# Antibody substitutions at the surface of a PIN-family toxin

The target is a putative bacterial toxin-antitoxin system toxin component of the PIN family.

Target sequence: MYICYHLLMKIVIDTSVWISALITKDSKARELLRLVFQGKLYPQISEALFREYEDVMKRKKIQNLTPLNQLEQNELFEAYLFTCEWNEIYYMWRPNLKDENDNFVVELAVASGAEALITYNVKDFKNAELIFKHKIITPEDFIKEML

Starting antibody Fv, numbered sequentially along each chain: VH: EVKLEESGGGLVQPGGSMKLSCAASGFDLFKALYDWVRQSPEKGLEWVAEIGDGEVPGAIHYAESVKGRFTVSRDDSKSSVYLQMNSLRAEDTGIYYCSGVRGLYWGQGTLVTVSA VL: QVVLTQSPGIMSASPGEKVTITCSASSSVRPIYWFQQKPGTSPKLWIYSTSRLASGVPARFRGSGSGTSYSLTISRMEAEDAATYYCQQRSSYPLTFGGGTKLEIK

The two are predicted to dock like this:
């Protein structure tokens, strides 16, 4: 007897998309978060990605651009983290990407079995095809093509 | 701050009907997936129904014990979720909670008593 | 339907004791959620994704397990930990809770 644990599509939302959702009210990034909270998508996270989200959210530039006050930001972040599946990442390989911070995102996508890595920086991940066999895609294209 | 508040509970006879409401306030983005959960001394916590985004057929699910008798619905313009309960039975007695974001948020509950 | 069986149904622990509550599933599930409930209050999310503590949950709590066998552990019992704990699966519909474990302080 099979029990299907994978009815929800596993995705990785990188920091560029997370930050866009904080800043832009009507963005496709926010639409993705709405789909997550509706229970249609299963976002994957690791300690490394969590820490990057935290670090980037604190930056003065981001704080100046977001319409959300600090309480709203904390509530959104906590609720999002609760919707995630947390992954322990044991590194055997590095994807050898130009930006070292991008390596852990690809490693998470592979280790979690994500069907998509959703990012605004698709070109930064061109070498990830060596180890990640699924879509590396913008929020706009993801919503259009995979939903 | 996200808050959930149930209302509409009370005393009803077996075979009767009752409609519960769950009013949600706060950051609207989080108010996209709701569950009704009931509690009785005999059964503890029991999941009743779930409603996700709107009018999609796969977005609504029911516990076997309430299928065909209960209908969950939502009105996003009022930030509200509803549970229409028909053909009520004694075993439907309990405290009914509205829960959001897979159990991150809970209302205070509304008591439903089904008794002759 | 996936049946979750919690064990024990009721237990007592002295301050400082290690407490383990188990949740056994009739078929494989992943992840497990844990809720704490005190008398007269609504349930609270306590542990999610099997092992992650919800905000404000003391570090003495630990969640673990896989497949059909899951547990919630308190490394050192505190009086404030006395409550009923429920596990939940969301892997298949209908969603189900365990029968609960009432944890009392001695």
């Amino acid at each position: 007897m099979y029990i299907c644990y994978h009815l929800l599509m596993k995705i990785v939302i990188d920091t560029s998309v997370w930050i866009s959702a904080l800043i832009t009210k009507d963005s496709k990034a926010r639409e993705l978060l709405r789909l997550v909270f509706q229970g249609k998508l299963y976002p994957q996270i690791s300690e490394a990605l969590f820490r990057e989200y935290e670090d980037v959210m604190k930056r003065k530039k981001i704080q100046n651009l977001t319409p959300l006050n600090q309480l709203e930001q904390n509530e959104l972040f906590e609720a999002y983290l609760f919707t995630c599946e947390w992954n322990e990442i044991y590194y055997m390989w590095r994807p050898n990407l130009k930006d070292e911070n991008d390596n852990f995102v690809v490693e998470l996508a592979v280790a979690s079995g994500a069907e998509a890595l959703i990012t605004y920086n698709v070109k930064d991940f061109k070498n990830a095809e060596l180890i990640f066999k699924h879509k590396i895609i913008t929020p706009e294209d993801f919503i259009k093509e995979m939903l | 701050e996200v808050k959930l508040e149930e209302s509409g509970g009370g005393l009803v006879q077996p075979g009767g009907s009752m409609k519960l409401s769950c009013a949600a306030s706060g950051f609207d983005l989080f108010k996209a997936l709701y569950d009704w959960v009931r509690q009785s001394p005999e059964k503890g916590l029991e999941w009743v129904a779930e409603i996700g985004d709107g009018e999609v057929p796969g977005a609504i699910h029911y516990a076997e014990s309430v299928k065909g008798r209960f209908t969950v619905s939502r009105d996003d313009s009022k930030s509200s979720v509803y549970l229409q309960m028909n053909s009520l039975r004694a075993e439907d007695t309990g405290i009914y909670y509205c829960s959001g974001v897979r159990g991150l948020y809970w209302g205070q509950g509304t008591l439903v008593t089904v008794s002759a | 339907q996936v049946v979750l069986t919690q064990s024990p149904g009721i237990m007592s622990a002295s301050p400082g004791e290690k407490v383990t509550i188990t949740c056994s599933a009739s078929s494989s599930v992943r992840p497990i959620y844990w809720f704490q409930q005190k008398p007269g209050t609504s349930p609270k999310l306590w542990i999610y994704s099997t092992s992650r503590l919800a905000s404000g949950v003391p570090a003495r709590f630990r969640g673990s397990g896989s497949g059909t066998s899951y547990s919630l552990t308190i490394s050192r019992m505190e009086a404030e930990d006395a409550a009923t704990y429920y596990c939940q699966q969301r892997s298949s519909y209908p969603l189900t809770f365990g029968g609960g474990t009432k944890l009392e302080i001695k």

All structures and binding outcomes here are computer predictions, not measurements.

## The loops around target F37 and F82

What happens with heavy-chain F30I and light-chain Y48G?

Prediction: The pair is tolerated, with no clear change, and is not kept. In CDR-H1, F30 rests on target F37 and L76, whereas isoleucine meets E75. Glycine removes a framework ring from target L81 and F82. A new contact between heavy-chain L29 and target L76 may compensate.

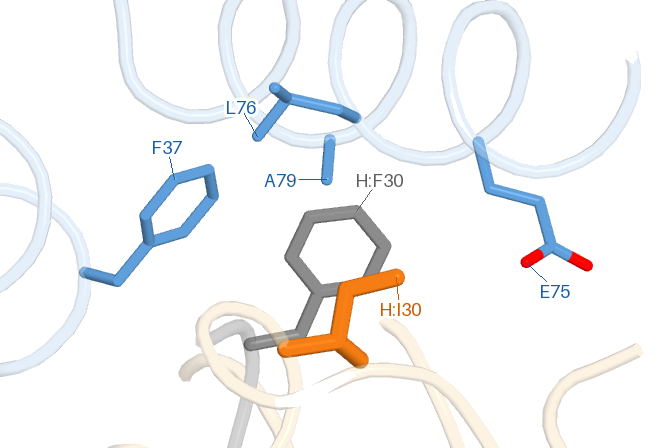
Heavy-chain F30I beside target F37, E75, L76 and A79, with the old side chain gray, the new one orange and target residues blue. The close-ups each come from a single predicted structure, whose polar contacts are dashed; the text follows the consensus of the predictions, so the two can differ.

How do heavy-chain R102Y and light-chain S91R fare?

Prediction: The modelled interaction gets weaker, so the starting design stays. In CDR-H3, tyrosine keeps the hydrogen bond to the target V36 backbone but trades F82 for T83. In CDR-L3, position 91 leaves target Y5. The antibody shifts, losing further hydrophobic contacts with target F37 and F82.

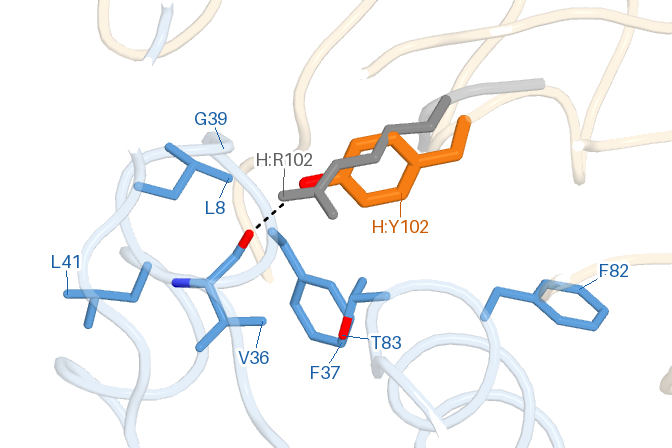
Heavy-chain R102Y near target V36, F82 and T83.

What about heavy-chain K31D and V56L?

Prediction: This mutant is predicted to bind better and becomes the working design. Where lysine had no lasting contact, D31 in CDR-H1 lies against target R34, and its backbone hydrogen-bonds to Q38. In CDR-H2, the longer leucine settles against target K40. A negative charge near arginine and fuller packing could both help.

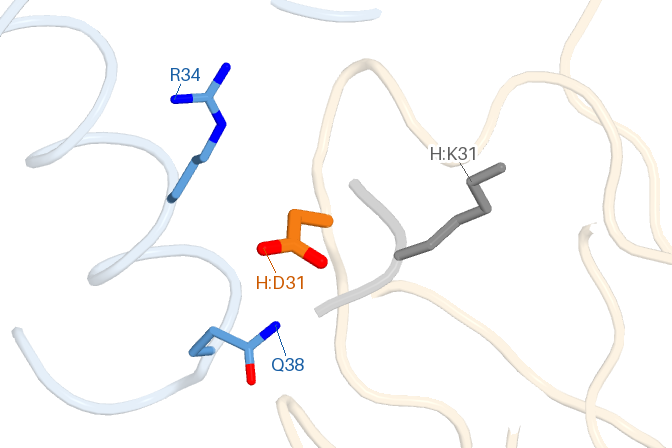
Heavy-chain K31D with target R34 and Q38.

What follows from heavy-chain A32N and light-chain R52Y?

Prediction: The modelled interface deteriorates, and neither is kept. In CDR-H1, N32 engages target F37 and Q38, which alanine only grazed. In CDR-L2, tyrosine still meets target W86 but cannot replace arginine's salt bridge to E47, a loss that may outweigh the gain.

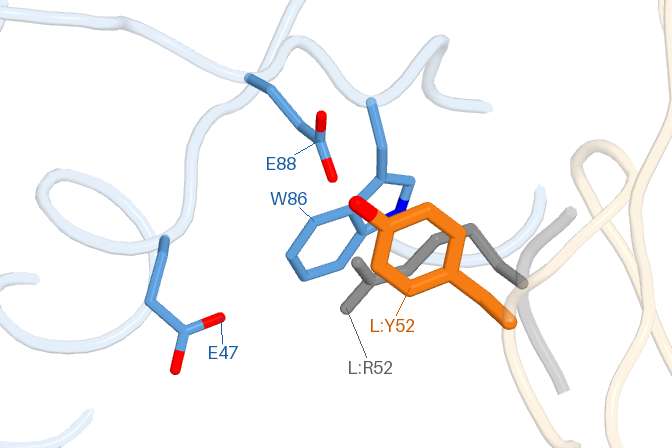
Light-chain R52Y with target E47, W86 and E88.

How does the complex respond to heavy-chain D31K and R102M?

Prediction: The pair is predicted to destabilize it and is dropped. Restoring lysine removes the contact with target R34 and puts like charges near each other. Methionine still covers target F82 and T83 but loses the hydrogen bond to V36. Either could be responsible.

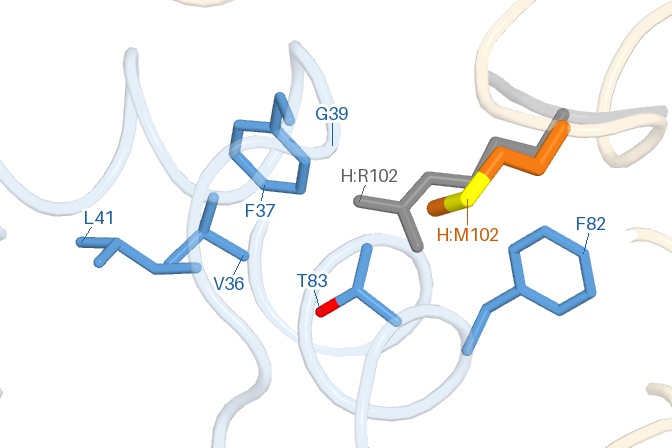
Heavy-chain R102M near target V36, F82 and T83.

## The loops facing target Q38 and W86

What comes of heavy-chain P57S with light-chain S27D, P31F and S49A?

Prediction: The modelled interaction gets much weaker, leaving the working design unchanged. F31 in CDR-L1 reaches target E85 and W86, but alanine in CDR-L2 lacks serine's hydroxyl, and the hydrogen bond to the W86 backbone disappears. S57 and D27 make no lasting contact. The antibody moves, and heavy-chain D31 and L33 lose interactions with target Q38.

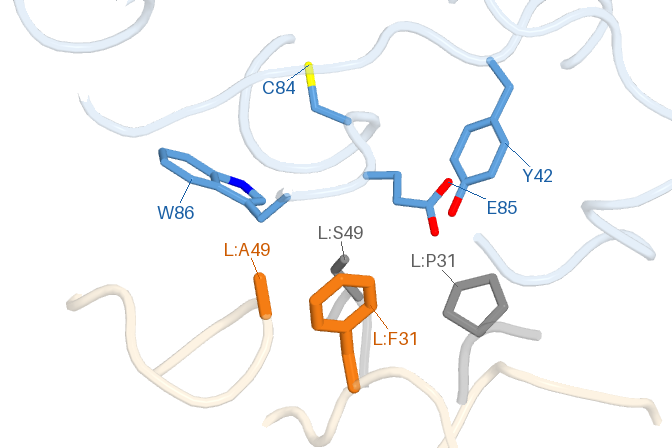
Light-chain S49A and P31F with target Y42, C84, E85 and W86.

What do heavy-chain D53S and L56Y do in CDR-H2?

Prediction: This mutant is predicted to bind worse and is set aside. The backbone hydrogen bonds from positions 53 and 31 to target Q38 both go, while the bulkier tyrosine lies on target L35 instead of K40. Looser anchoring around Q38 is a plausible cause.

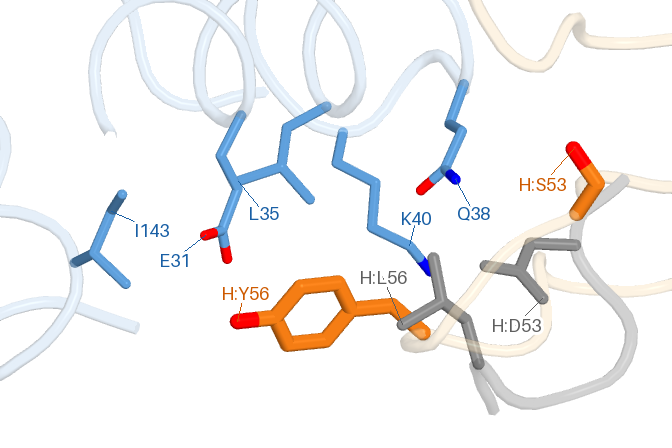
Heavy-chain L56Y and D53S near target L35, Q38 and K40.

And heavy-chain L29S with D31G in CDR-H1?

Prediction: They are predicted to be very damaging and are discarded. Leucine fits against target L68, E72 and L76, a patch that small, polar serine does not hold. Glycine retains the backbone bond to target Q38 but gives up R34. Lost side-chain packing probably accounts for the decline.

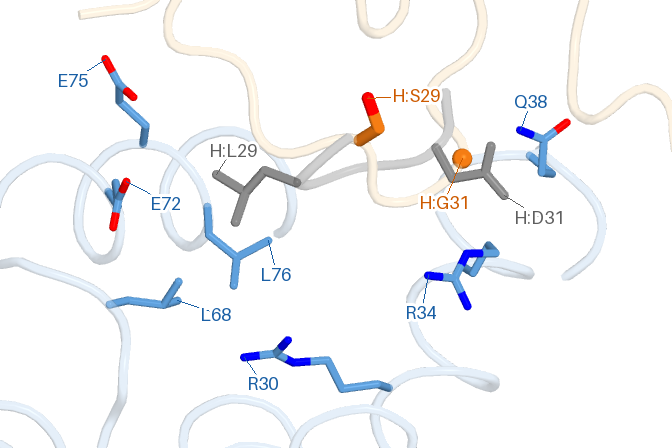
Heavy-chain L29S and D31G near target R34, Q38, L68, E72 and L76.

## The light-chain side of the interface

What is the effect of light-chain S28N, R30H, Y48M and S91I?

Prediction: The modelled interface deteriorates sharply, and none is kept. No reliable binding geometry emerges, so the new contacts are unknown. R30 in CDR-L1 had formed a salt bridge with target E85, which mostly neutral histidine would struggle to preserve. Y48 had covered target L81 and F82, though its earlier replacement was tolerated. Both serines had little or no contact.

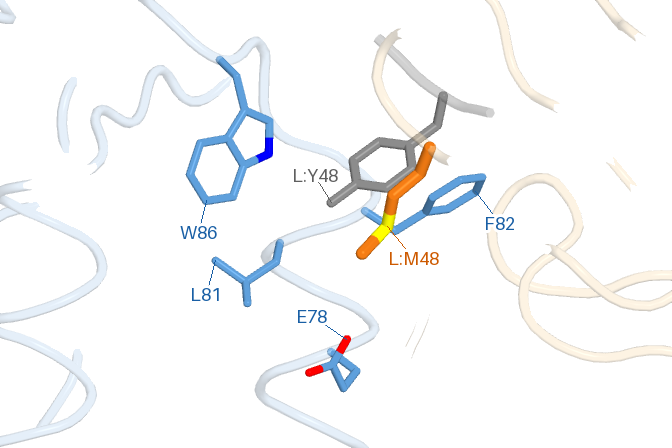
Light-chain Y48M with target E78, L81, F82 and W86.

How do light-chain S49V and S91L fare?

Prediction: The mutant is predicted to bind far worse, with an uncertain placement, and is dropped. Like alanine, valine cannot supply the side-chain hydrogen bond to the target W86 backbone. However, leucine also adds bulk where S91 brushed target H6, so the cause remains open.

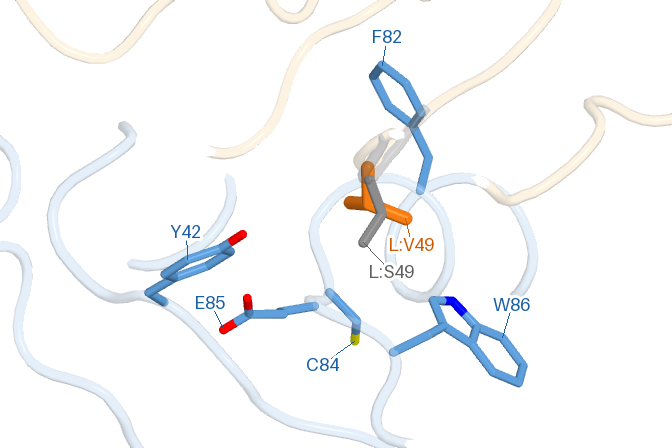
Light-chain S49V, overlaid on the earlier pose, near target E85 and W86.

What does light-chain P31A do alone?

Prediction: It is predicted to destabilize the complex greatly, so proline stays. The model no longer places the antibody with confidence. Proline only grazes target Y42, so contacts do not explain this. Its rigid ring may hold CDR-L1 in shape.

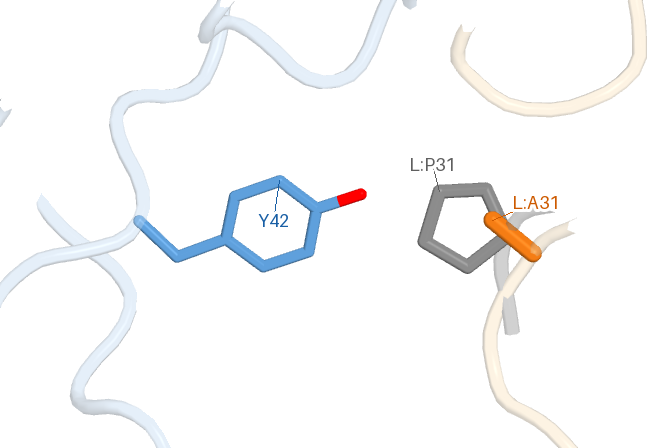
Light-chain P31A, overlaid on the earlier pose, beside target Y42.

What happens when heavy-chain L104R joins light-chain P31E, R52S and S92Y?

Prediction: The modelled interaction gets far weaker, with no dependable pose, and the set is discarded. A charge replaces the CDR-H3 leucine on hydrophobic target A79 and F82, and serine removes the salt-bridge partner of target E47. S92 had no lasting contact. Losing the proline might be sufficient by itself.

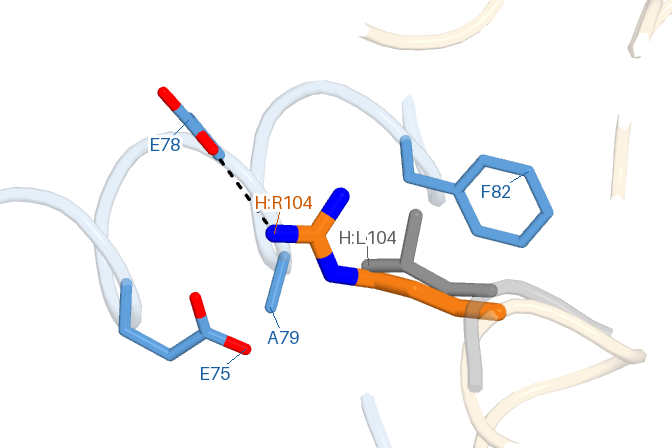
Heavy-chain L104R with target E75, E78, A79 and F82.

## The heavy-chain loops and the nearby light chain

What about heavy-chain F30G, D53N and L104F with light-chain S92N?

Prediction: The combination is predicted to be damaging and is not adopted. F104 adds target E78 to leucine's contacts, and N92 grazes target C4. But glycine vacates target F37, E75, L76 and A79, and position 53 trades its bond to Q38 for contact with K40. These losses seem to dominate.

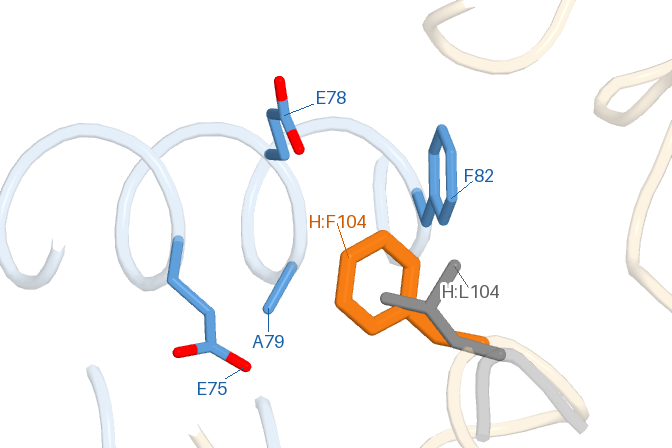
Heavy-chain L104F with target E75, E78, A79 and F82.

How do heavy-chain L29S, F30G, A32I and R102Q fare together?

Prediction: This mutant is predicted to bind much worse and is dropped. Positions 29 and 30 both lose their hold on the target surface around L76, which likely matters most. I32, like alanine, only brushes target F37. Glutamine keeps target F82 but loses V36 and T83.

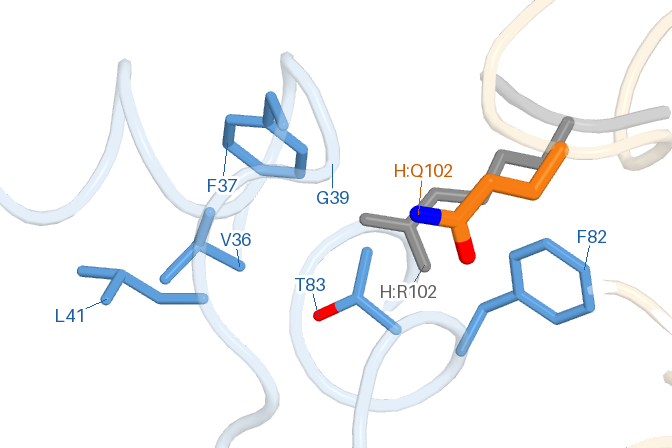
Heavy-chain R102Q near target V36, F82 and T83.

What follows from heavy-chain L29G, L33Y and D53N with light-chain S55T?

Prediction: The modelled interface deteriorates severely, and the working design stands. The mutant has no trustworthy pose. Glycine removes the leucine that covered target L76, while L33 and D53 had both engaged target Q38, where tyrosine may be too bulky. S55 only skimmed target E78.

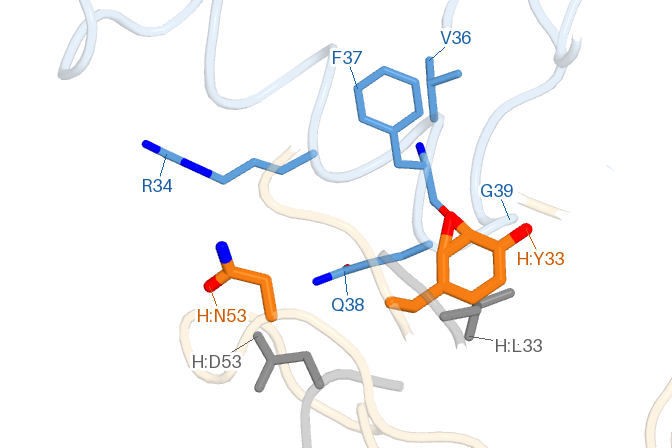
Heavy-chain L33Y and D53N near target R34, F37 and Q38.

What do heavy-chain D28L, A32I and V101L do with light-chain Y93F?

Prediction: The modelled interaction gets stronger, and all are carried into the working design. I32 now sits against target F37, and L101 in CDR-H3 extends valine's F37 contact to A79 and T83. Larger aliphatic side chains probably fill this hydrophobic surface better, even as heavy-chain R102 loses its bond to target V36. L28 has no lasting contact, and position 93 still only skims target Y5.

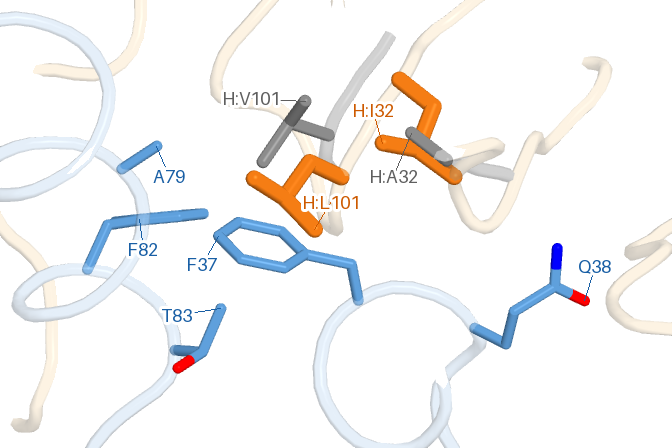
Heavy-chain V101L and A32I with target F37, Q38, A79, F82 and T83.

What is the effect of light-chain R90N in CDR-L3?

Prediction: It is predicted to be advantageous and is kept. Neither residue steadily touches the target, so the benefit appears indirect. Heavy-chain L56 gains contacts with target L35 and Q38, and the heavy-chain P57 backbone bonds to K40, while R102 loses a bond to target T83. The loops may settle differently.

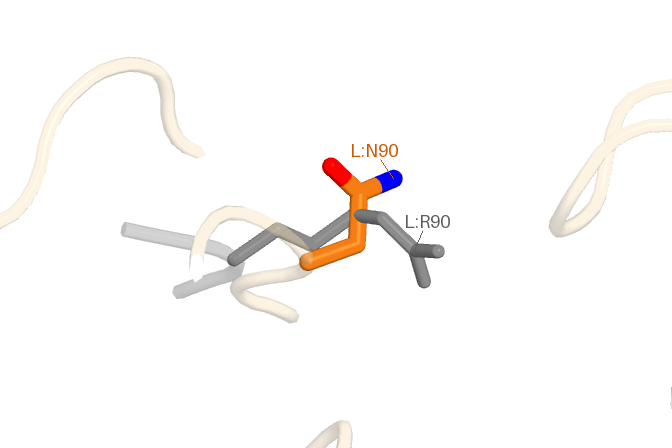
Light-chain R90N, with no target residue close enough to be drawn.

## What this target wants from a binder

The best design carries heavy-chain D28L, K31D, A32I, V56L and V101L with light-chain R90N and Y93F. It is predicted to bind far better than the start, with a confidently modelled interface.

Final sequence: VH: EVKLEESGGGLVQPGGSMKLSCAASGFLLFDILYDWVRQSPEKGLEWVAEIGDGELPGAIHYAESVKGRFTVSRDDSKSSVYLQMNSLRAEDTGIYYCSGLRGLYWGQGTLVTVSA VL: QVVLTQSPGIMSASPGEKVTITCSASSSVRPIYWFQQKPGTSPKLWIYSTSRLASGVPARFRGSGSGTSYSLTISRMEAEDAATYYCQQNSSFPLTFGGGTKLEIK

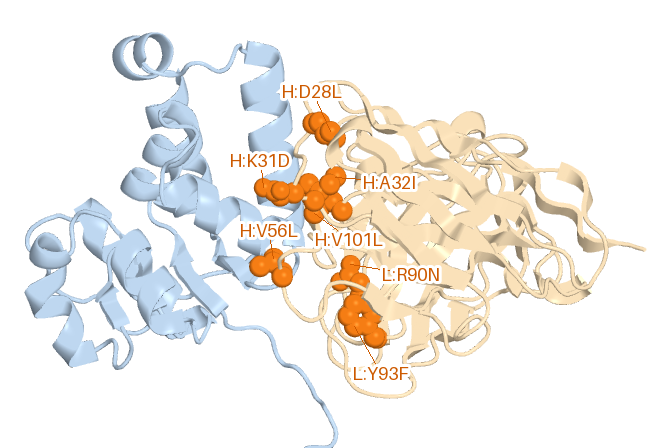
The whole final complex, with the target pale blue, the antibody pale orange and side chains that differ from the start as orange spheres.

The predictions favor hydrophobic coverage of target F37, A79 and F82, supplied by heavy-chain I32, L101 and L104 with light-chain Y33, L45 and the more dispensable Y48. Heavy-chain F27 and L29 extend that coverage to target L68 and L76.

Around this core, they favor aspartates at heavy-chain 31 and 53 near target R34 and Q38, with L33 and L56 packed against Q38. On the light chain, they favor arginines at 30 and 52 opposite target E85 and E47, and serine at 49 for the W86 backbone. Most of these preferences are inferred from combined substitutions. Only light-chain P31 and N90 are supported by single substitutions, and both seem to act indirectly.

The predictions argue against replacing light-chain P31, shrinking heavy-chain L29, reducing heavy-chain F30 to glycine or removing the light-chain salt bridges. Every mutant that replaces heavy-chain R102 or D53, or enlarges light-chain S91, is also predicted to bind worse, though always alongside other changes.